Mutating a helical minibinder against ribosomal protein S8

The target was 30S ribosomal protein S8 from a Candidatus Aenigmatarchaeota archaeon, possibly a single domain of it, and the binder was a helical protein of 91 residues. All structures were predicted, and every change in binding came from a computer's assessment of them, with nothing measured.

Target sequence: MSRDTLGEGLTKIRNAENAGHKKCVVKGSKLLKAVLEVMQRYGYVGDLKVIESVPKLIEVELLGKINYCKAIKPRFSVGKNEFVKYEKRFLPGSDIGILIVSTSKGIMSHHEAKKLGIGGKLLAYVY

Starting binder sequence: SEKEDKEGFEMILEAAGSYVNKLERKAKRSKKFGKAIKKLVKEFKLLQKMVERSKLSIKLKIELMKILIILLIEGLKGIEKAEEEEKRKQQ

The starting design lay against the target with its first and third helices. Along the first, binder Met11 rested on target Arg89 and Phe90, while binder Glu14, Ala15 and Tyr19 met target strand residues Lys70, Tyr68 and Asn67, respectively. Binder Ser18, Lys22 and Arg25 gathered around the target helix carrying Asn18 and Ala19. On the third helix, binder Lys66, Ile69 and Ile70 surrounded Pro92 in a target loop, and binder Ile73 touched target Asn67. Each round made one mutation in the template, the best design up to that point, and was judged against it.

Round 1. Leucine in place of binder Ile70 was strongly disfavored by the calculation. The isoleucine had nestled against target Pro92 and Ile96, whereas the variant could not be placed reliably on the target. Leucine is just as large and oily but branches one carbon farther from the backbone, so this patch may be sensitive to shape.

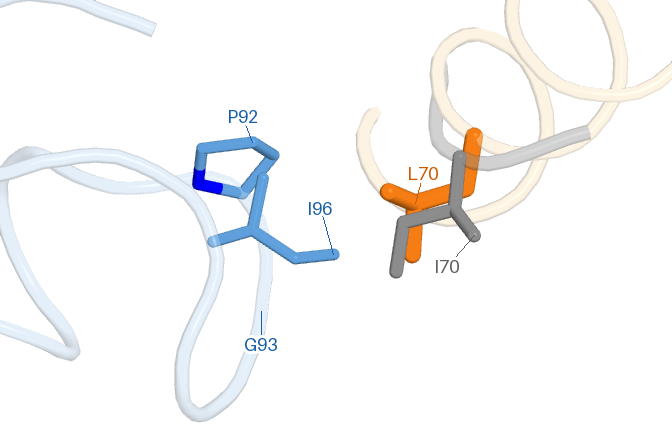
Leucine in place of binder Ile70 near target Pro92, Gly93 and Ile96, with the old side chain gray, the new one orange and target residues blue. Here and below, any dashes link polar atoms that lie close in one sampled model; the text follows the consensus of the predictions, so the two can differ.

Round 2. With arginine in place of binder Lys66, predicted affinity fell sharply. The lysine had hydrogen-bonded to the backbone of target Lys88 and lain against target Pro92. No trustworthy arrangement emerged for the variant. Arginine preserves the positive charge, but its broad, flat tip may not fit where lysine's compact amino group did.

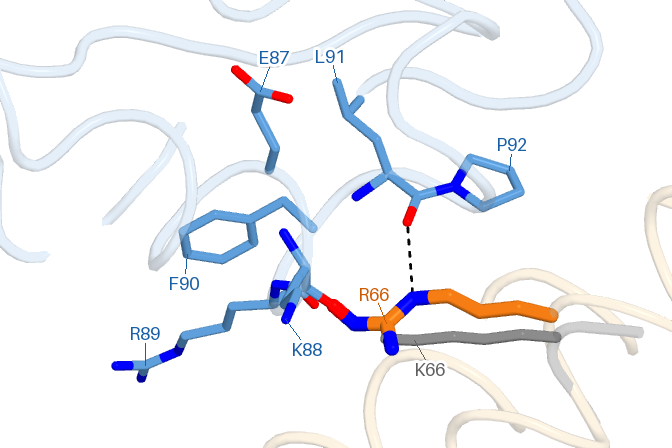
Arginine in place of binder Lys66, beside the target stretch from Glu87 to Pro92.

Round 3. Alanine in place of binder Lys66 was predicted to be very damaging, and the position of the binder became uncertain. A methyl group can neither donate the hydrogen bond to target Lys88 nor cover much of Pro92. Together with the arginine result, this suggested that the site favored lysine's particular combination of reach, slenderness and a charged tip.

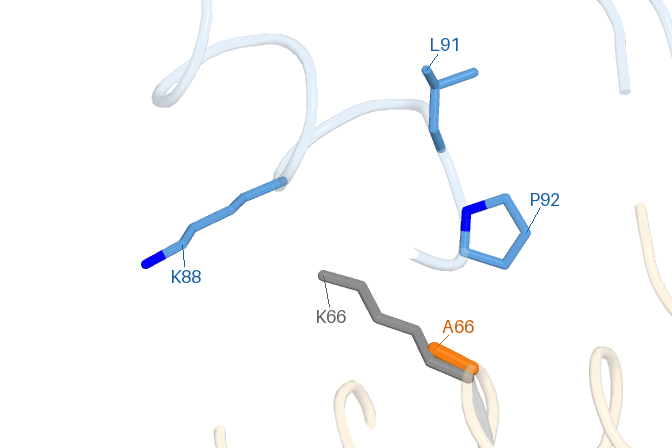
Alanine in place of binder Lys66, laid onto the template's pose, with target Lys88, Leu91 and Pro92.

Round 4. Tyrosine in place of binder Ala15 made the modelled interface deteriorate severely. The alanine had sat directly against target Tyr68, and the variant had no dependable docking geometry. A small residue lets a helix approach closely, and there was probably no room for an aromatic ring.

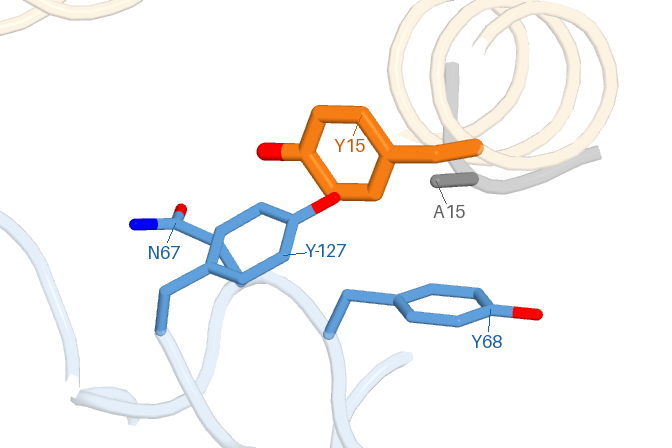
Tyrosine in place of binder Ala15, with target Asn67, Tyr68 and Tyr127.

Round 5. The design with arginine in place of binder Ile69 was expected to be a much weaker binder. Isoleucine had offered a nonpolar surface to target Pro92. The new complex was too uncertain to interpret, but a long side chain with a polar end plausibly made a poor neighbor for the proline ring.

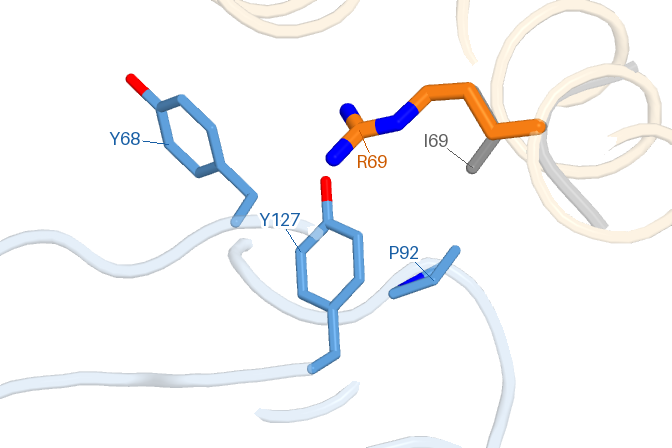
Arginine in place of binder Ile69, laid onto the template's pose, with target Tyr68, Pro92 and Tyr127.

Round 6. Predicted affinity dropped steeply with lysine in place of binder Glu14. The glutamate had formed a salt bridge with target Lys70, and without it no convincing binding mode was found. Reversing the charge would both remove that attraction and bring like charges together.

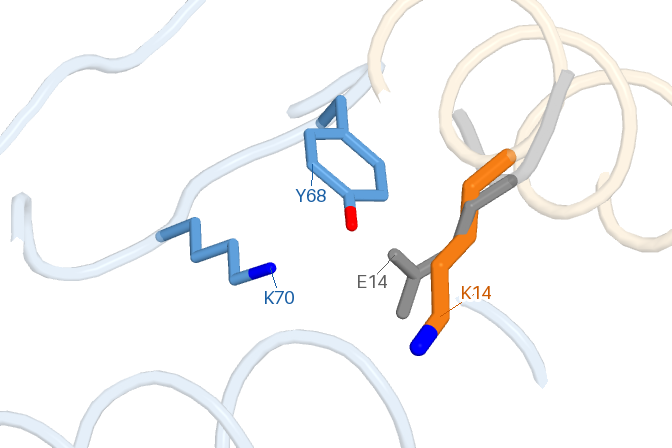
Lysine in place of binder Glu14, with target Tyr68 and Lys70.

Round 7. Asparagine in place of binder Glu14 was heavily disfavored by the calculation, again leaving the complex poorly defined. Asparagine can form hydrogen bonds, but it is shorter and neutral, so it could not reproduce the salt bridge to target Lys70. Polarity alone was apparently insufficient.

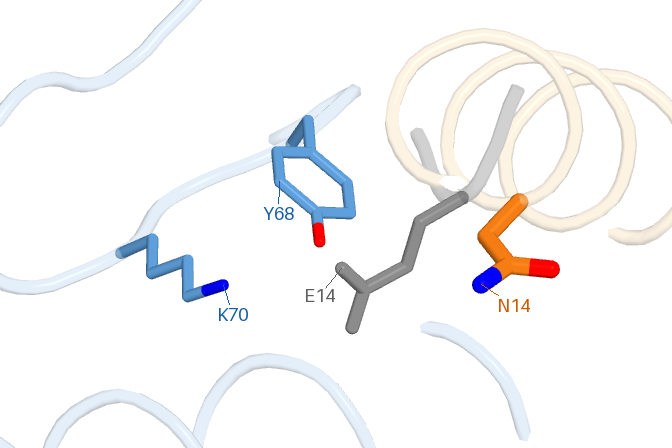
Asparagine in place of binder Glu14, with target Tyr68 and Lys70.

Round 8. Alanine in place of binder Glu14 was predicted to be highly damaging and gave no reliable placement. Alanine suits a helix and is unlikely to clash with anything. The simplest reading of all three substitutions was therefore that the interface depended on the acidic partner for target Lys70.

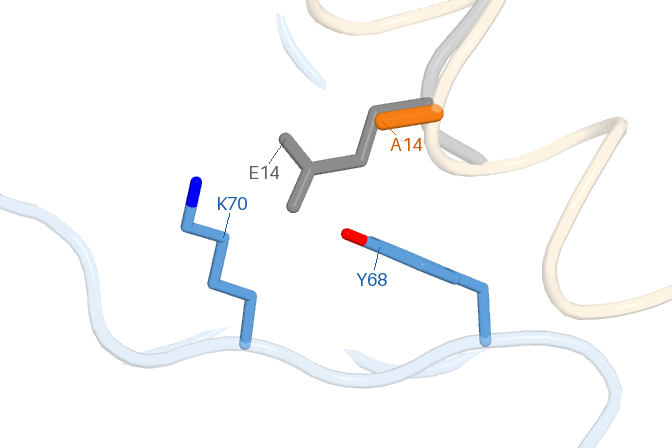
Alanine in place of binder Glu14, with target Tyr68 and Lys70.

Round 9. With asparagine in place of binder Ser18, the modelled interface deteriorated greatly. The serine had hydrogen-bonded to target Asn18 through both its backbone and its side chain, while touching target Tyr68. The variant's docking was unresolved, but a larger side chain may have been unable to reproduce the close fit of serine's hydroxyl.

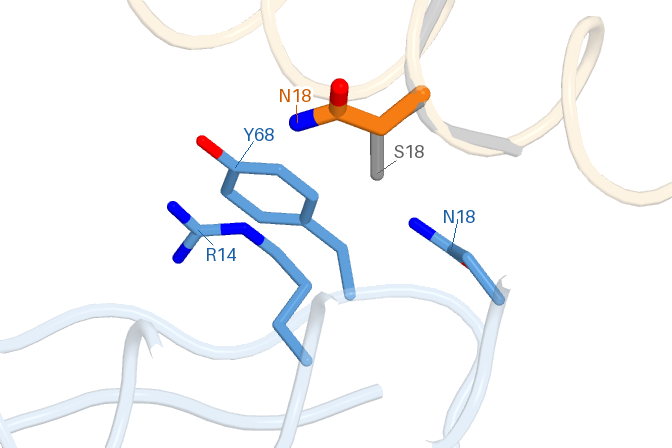
Asparagine in place of binder Ser18, with target Arg14, Asn18 and Tyr68.

Round 10. Leucine in place of binder Lys22 gave what was expected to be a far weaker binder. The lysine had formed a salt bridge with target Glu17, leaned on target Asn18 and hydrogen-bonded to the backbone of target Gly64 and Ile66. Leucine has no charge or side-chain donor to offer these oxygens, which probably explained why no credible complex appeared.

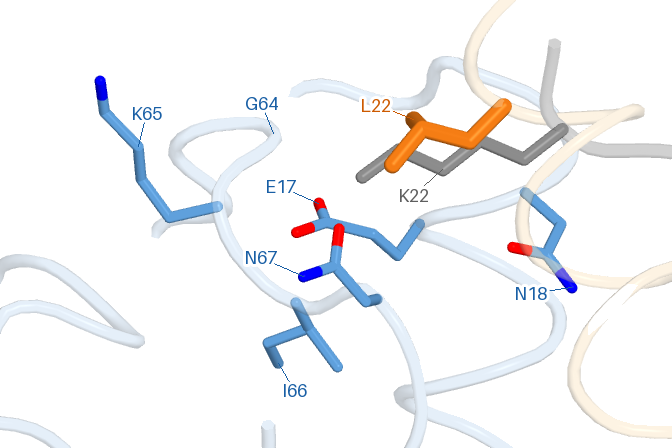
Leucine in place of binder Lys22, with target Glu17, Asn18 and Gly64 through Asn67.

Round 11. Predicted affinity fell with phenylalanine in place of binder Arg29. The arginine, on the first helix, had only grazed target Ala19 and Gly20, and the phenylalanine made no lasting contact. Binder Met11 also lost its contact with target Arg89. The ring thus found no partner, and a small shift of the helix may have loosened its other end.

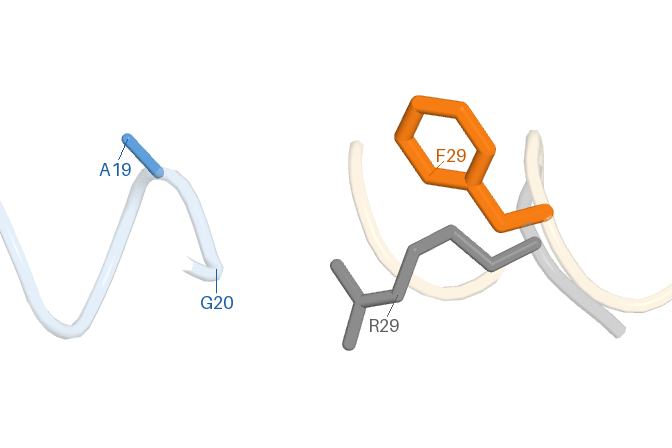
Phenylalanine in place of binder Arg29, with target Ala19 and Gly20.

Round 12. Aspartate in place of binder Ser30 was favored by the calculation, and this design became the template. Neither residue at this loop position touched the target consistently, so contacts did not explain the gain. A negative charge might have steadied a loop rich in lysine and arginine, though that was conjecture.

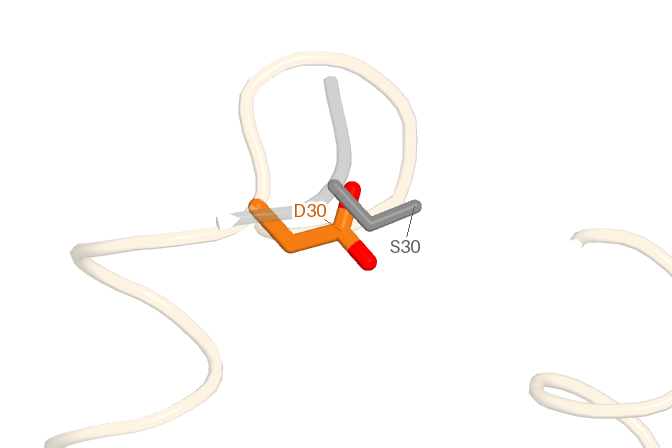
Aspartate in place of binder Ser30, with no target residue near enough to be drawn.

Round 13. Tyrosine in place of binder Ile69 was predicted to be severely damaging. In this template the isoleucine only brushed target Pro92 and Tyr127, whereas tyrosine hydrogen-bonded to target Asn67 and lay against target Ile96. Elsewhere, binder Ala15 traded target Tyr68 for Tyr127, and binder Arg25 came against target Asn18 and hydrogen-bonded to its backbone. However, the salt bridge from binder Glu14 to target Lys70 disappeared, as did the hydrogen bond from the backbone of binder Ser18 to target Asn18. Like arginine before it, tyrosine seemed too large here, and its new contacts apparently came at the cost of displacing the first helix.

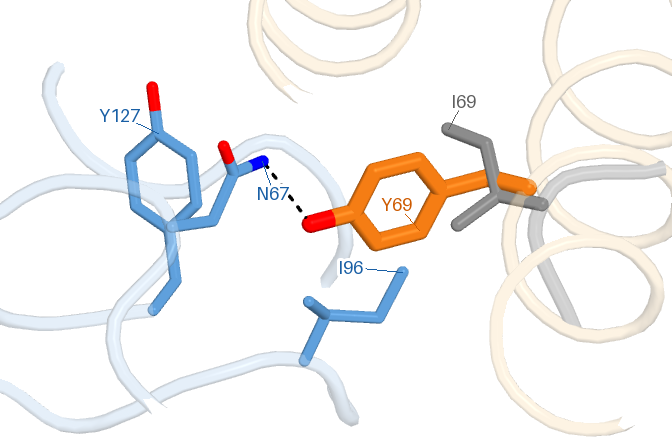
Tyrosine in place of binder Ile69, with the old binder laid onto the new pose, near target Asn67, Ile96 and Tyr127.

Round 14. Predicted affinity rose with leucine in place of binder Phe9, and the mutation joined Asp30 in the template. This position on the first helix made no persistent target contact before or after. Any benefit was presumably indirect, perhaps through the fit between the binder's own helices.

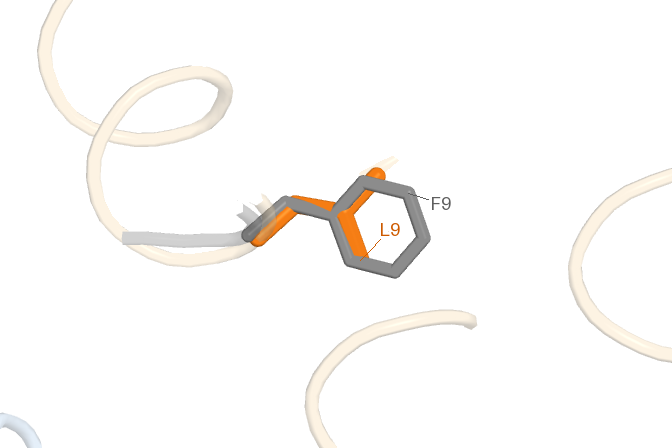
Leucine in place of binder Phe9, with no target residue near enough to be drawn.

Round 15. With methionine in place of binder Tyr19, the modelled interface improved greatly, and the mutation was carried forward with Leu9 and Asp30. Tyrosine had both touched and hydrogen-bonded to target Asn67, while methionine kept only the packing. Its flexible side chain may have settled against the strand more easily than a rigid ring. A hydrogen bond at an interface replaces bonds to water, so giving one up need not cost much.

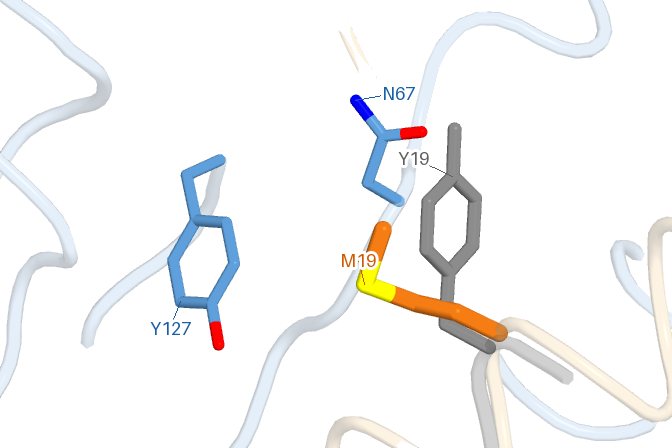
Methionine in place of binder Tyr19, with target Asn67 and Tyr127.

Round 16. Phenylalanine in place of binder Ser18 was disfavored by the calculation. The residue kept its contact with target Tyr68 and its own backbone's hydrogen bond to target Asn18, and it reached target Arg14, but the hydroxyl's bond to Asn18 was gone. Elsewhere, binder Glu14 gained a hydrogen bond to target Tyr68, the backbone of binder Lys22 gained one to target Asn18, and binder Glu80 formed a salt bridge with target Lys65. These additions did not compensate, which, with the asparagine result, suggested a preference for serine's small size and hydroxyl.

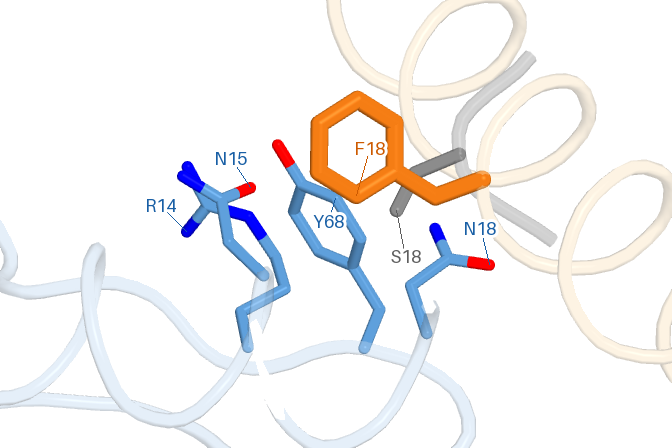
Phenylalanine in place of binder Ser18, with target Arg14, Asn15, Asn18 and Tyr68.

Round 17. Asparagine in place of binder Arg25 was predicted to be tolerated, with no clear gain, so the template stayed. Arginine had rested on target Ala19, whereas asparagine hydrogen-bonded to the backbone of target Asn18. One modest interaction seemed to substitute for another.

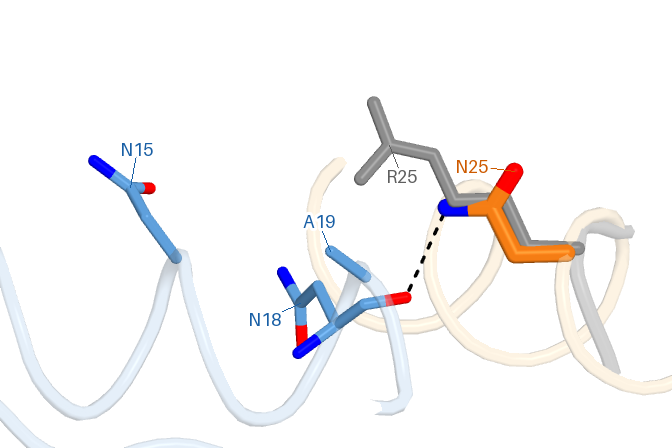
Asparagine in place of binder Arg25, with target Asn15, Asn18 and Ala19.

Round 18. Predicted affinity was essentially unchanged with asparagine in place of binder Leu13, and the mutation was not kept. Neither side chain engaged the target steadily from this spot on the first helix, which probably explained why exchanging a nonpolar residue for a polar one mattered so little.

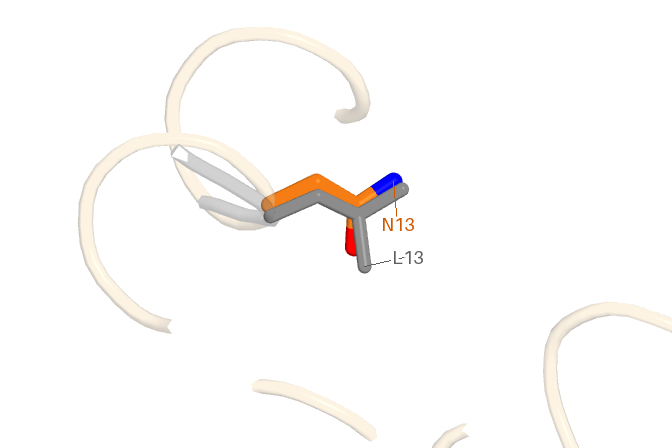
Asparagine in place of binder Leu13, with no target residue near enough to be drawn.

Round 19. Arginine in place of binder Lys39 left the modelled interface about as it was, and the template was retained. The position lay on the second helix, with no sustained target contact for either residue. The same exchange had been very costly at binder Lys66, so how conservative a mutation is evidently depends on its surroundings.

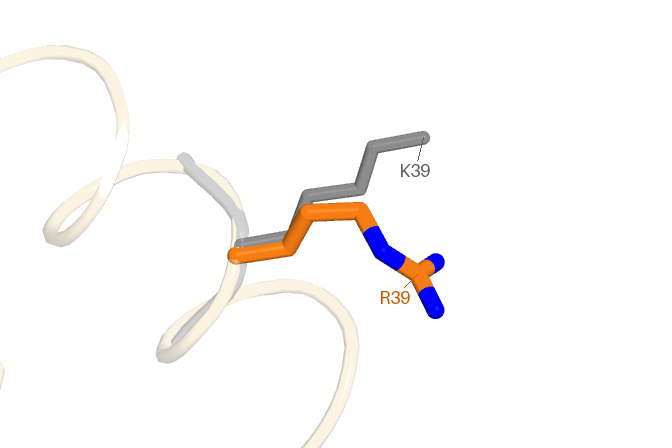
Arginine in place of binder Lys39, with no target residue near enough to be drawn.

The best design overall came from round 15, with leucine in place of Phe9, methionine in place of Tyr19 and aspartate in place of Ser30. It was expected to be a much stronger binder than the starting design, and its interface was predicted with confidence. Most original contacts remained, although binder Lys22 no longer showed its salt bridge to target Glu17, and binder Ile73 now also touched target Tyr127.

Final binder sequence: SEKEDKEGLEMILEAAGSMVNKLERKAKRDKKFGKAIKKLVKEFKLLQKMVERSKLSIKLKIELMKILIILLIEGLKGIEKAEEEEKRKQQ

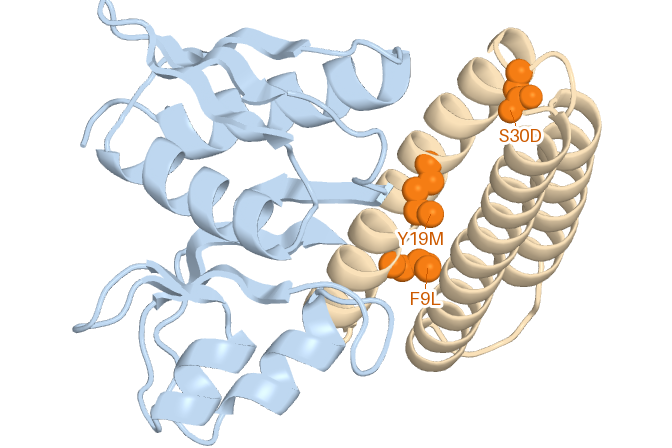
The whole final complex, with the target pale blue, the binder pale orange and side chains that differ from the start as orange spheres.

On the binder's first helix, the predictions favored glutamate at position 14 for target Lys70, a small residue at 15 against target Tyr68, and serine at 18 for target Asn18. They preferred methionine to tyrosine at 19, beside target Asn67, and lysine to leucine at 22, facing the backbone of target Gly64 and Ile66. On the third helix, they favored lysine at 66 for the backbone of target Lys88, with isoleucines at 69 and 70 around target Pro92 and Ile96. Binder Met11 and Ile73 also sat in the interface but went untested. Away from it, Leu9 and Asp30 were favored for reasons the contacts did not reveal. The predictions argued against removing the acid at binder position 14, adding bulk at 15, 18 or 69, placing an aromatic ring at 29, and assuming that a similar side chain would serve at 66 or 70.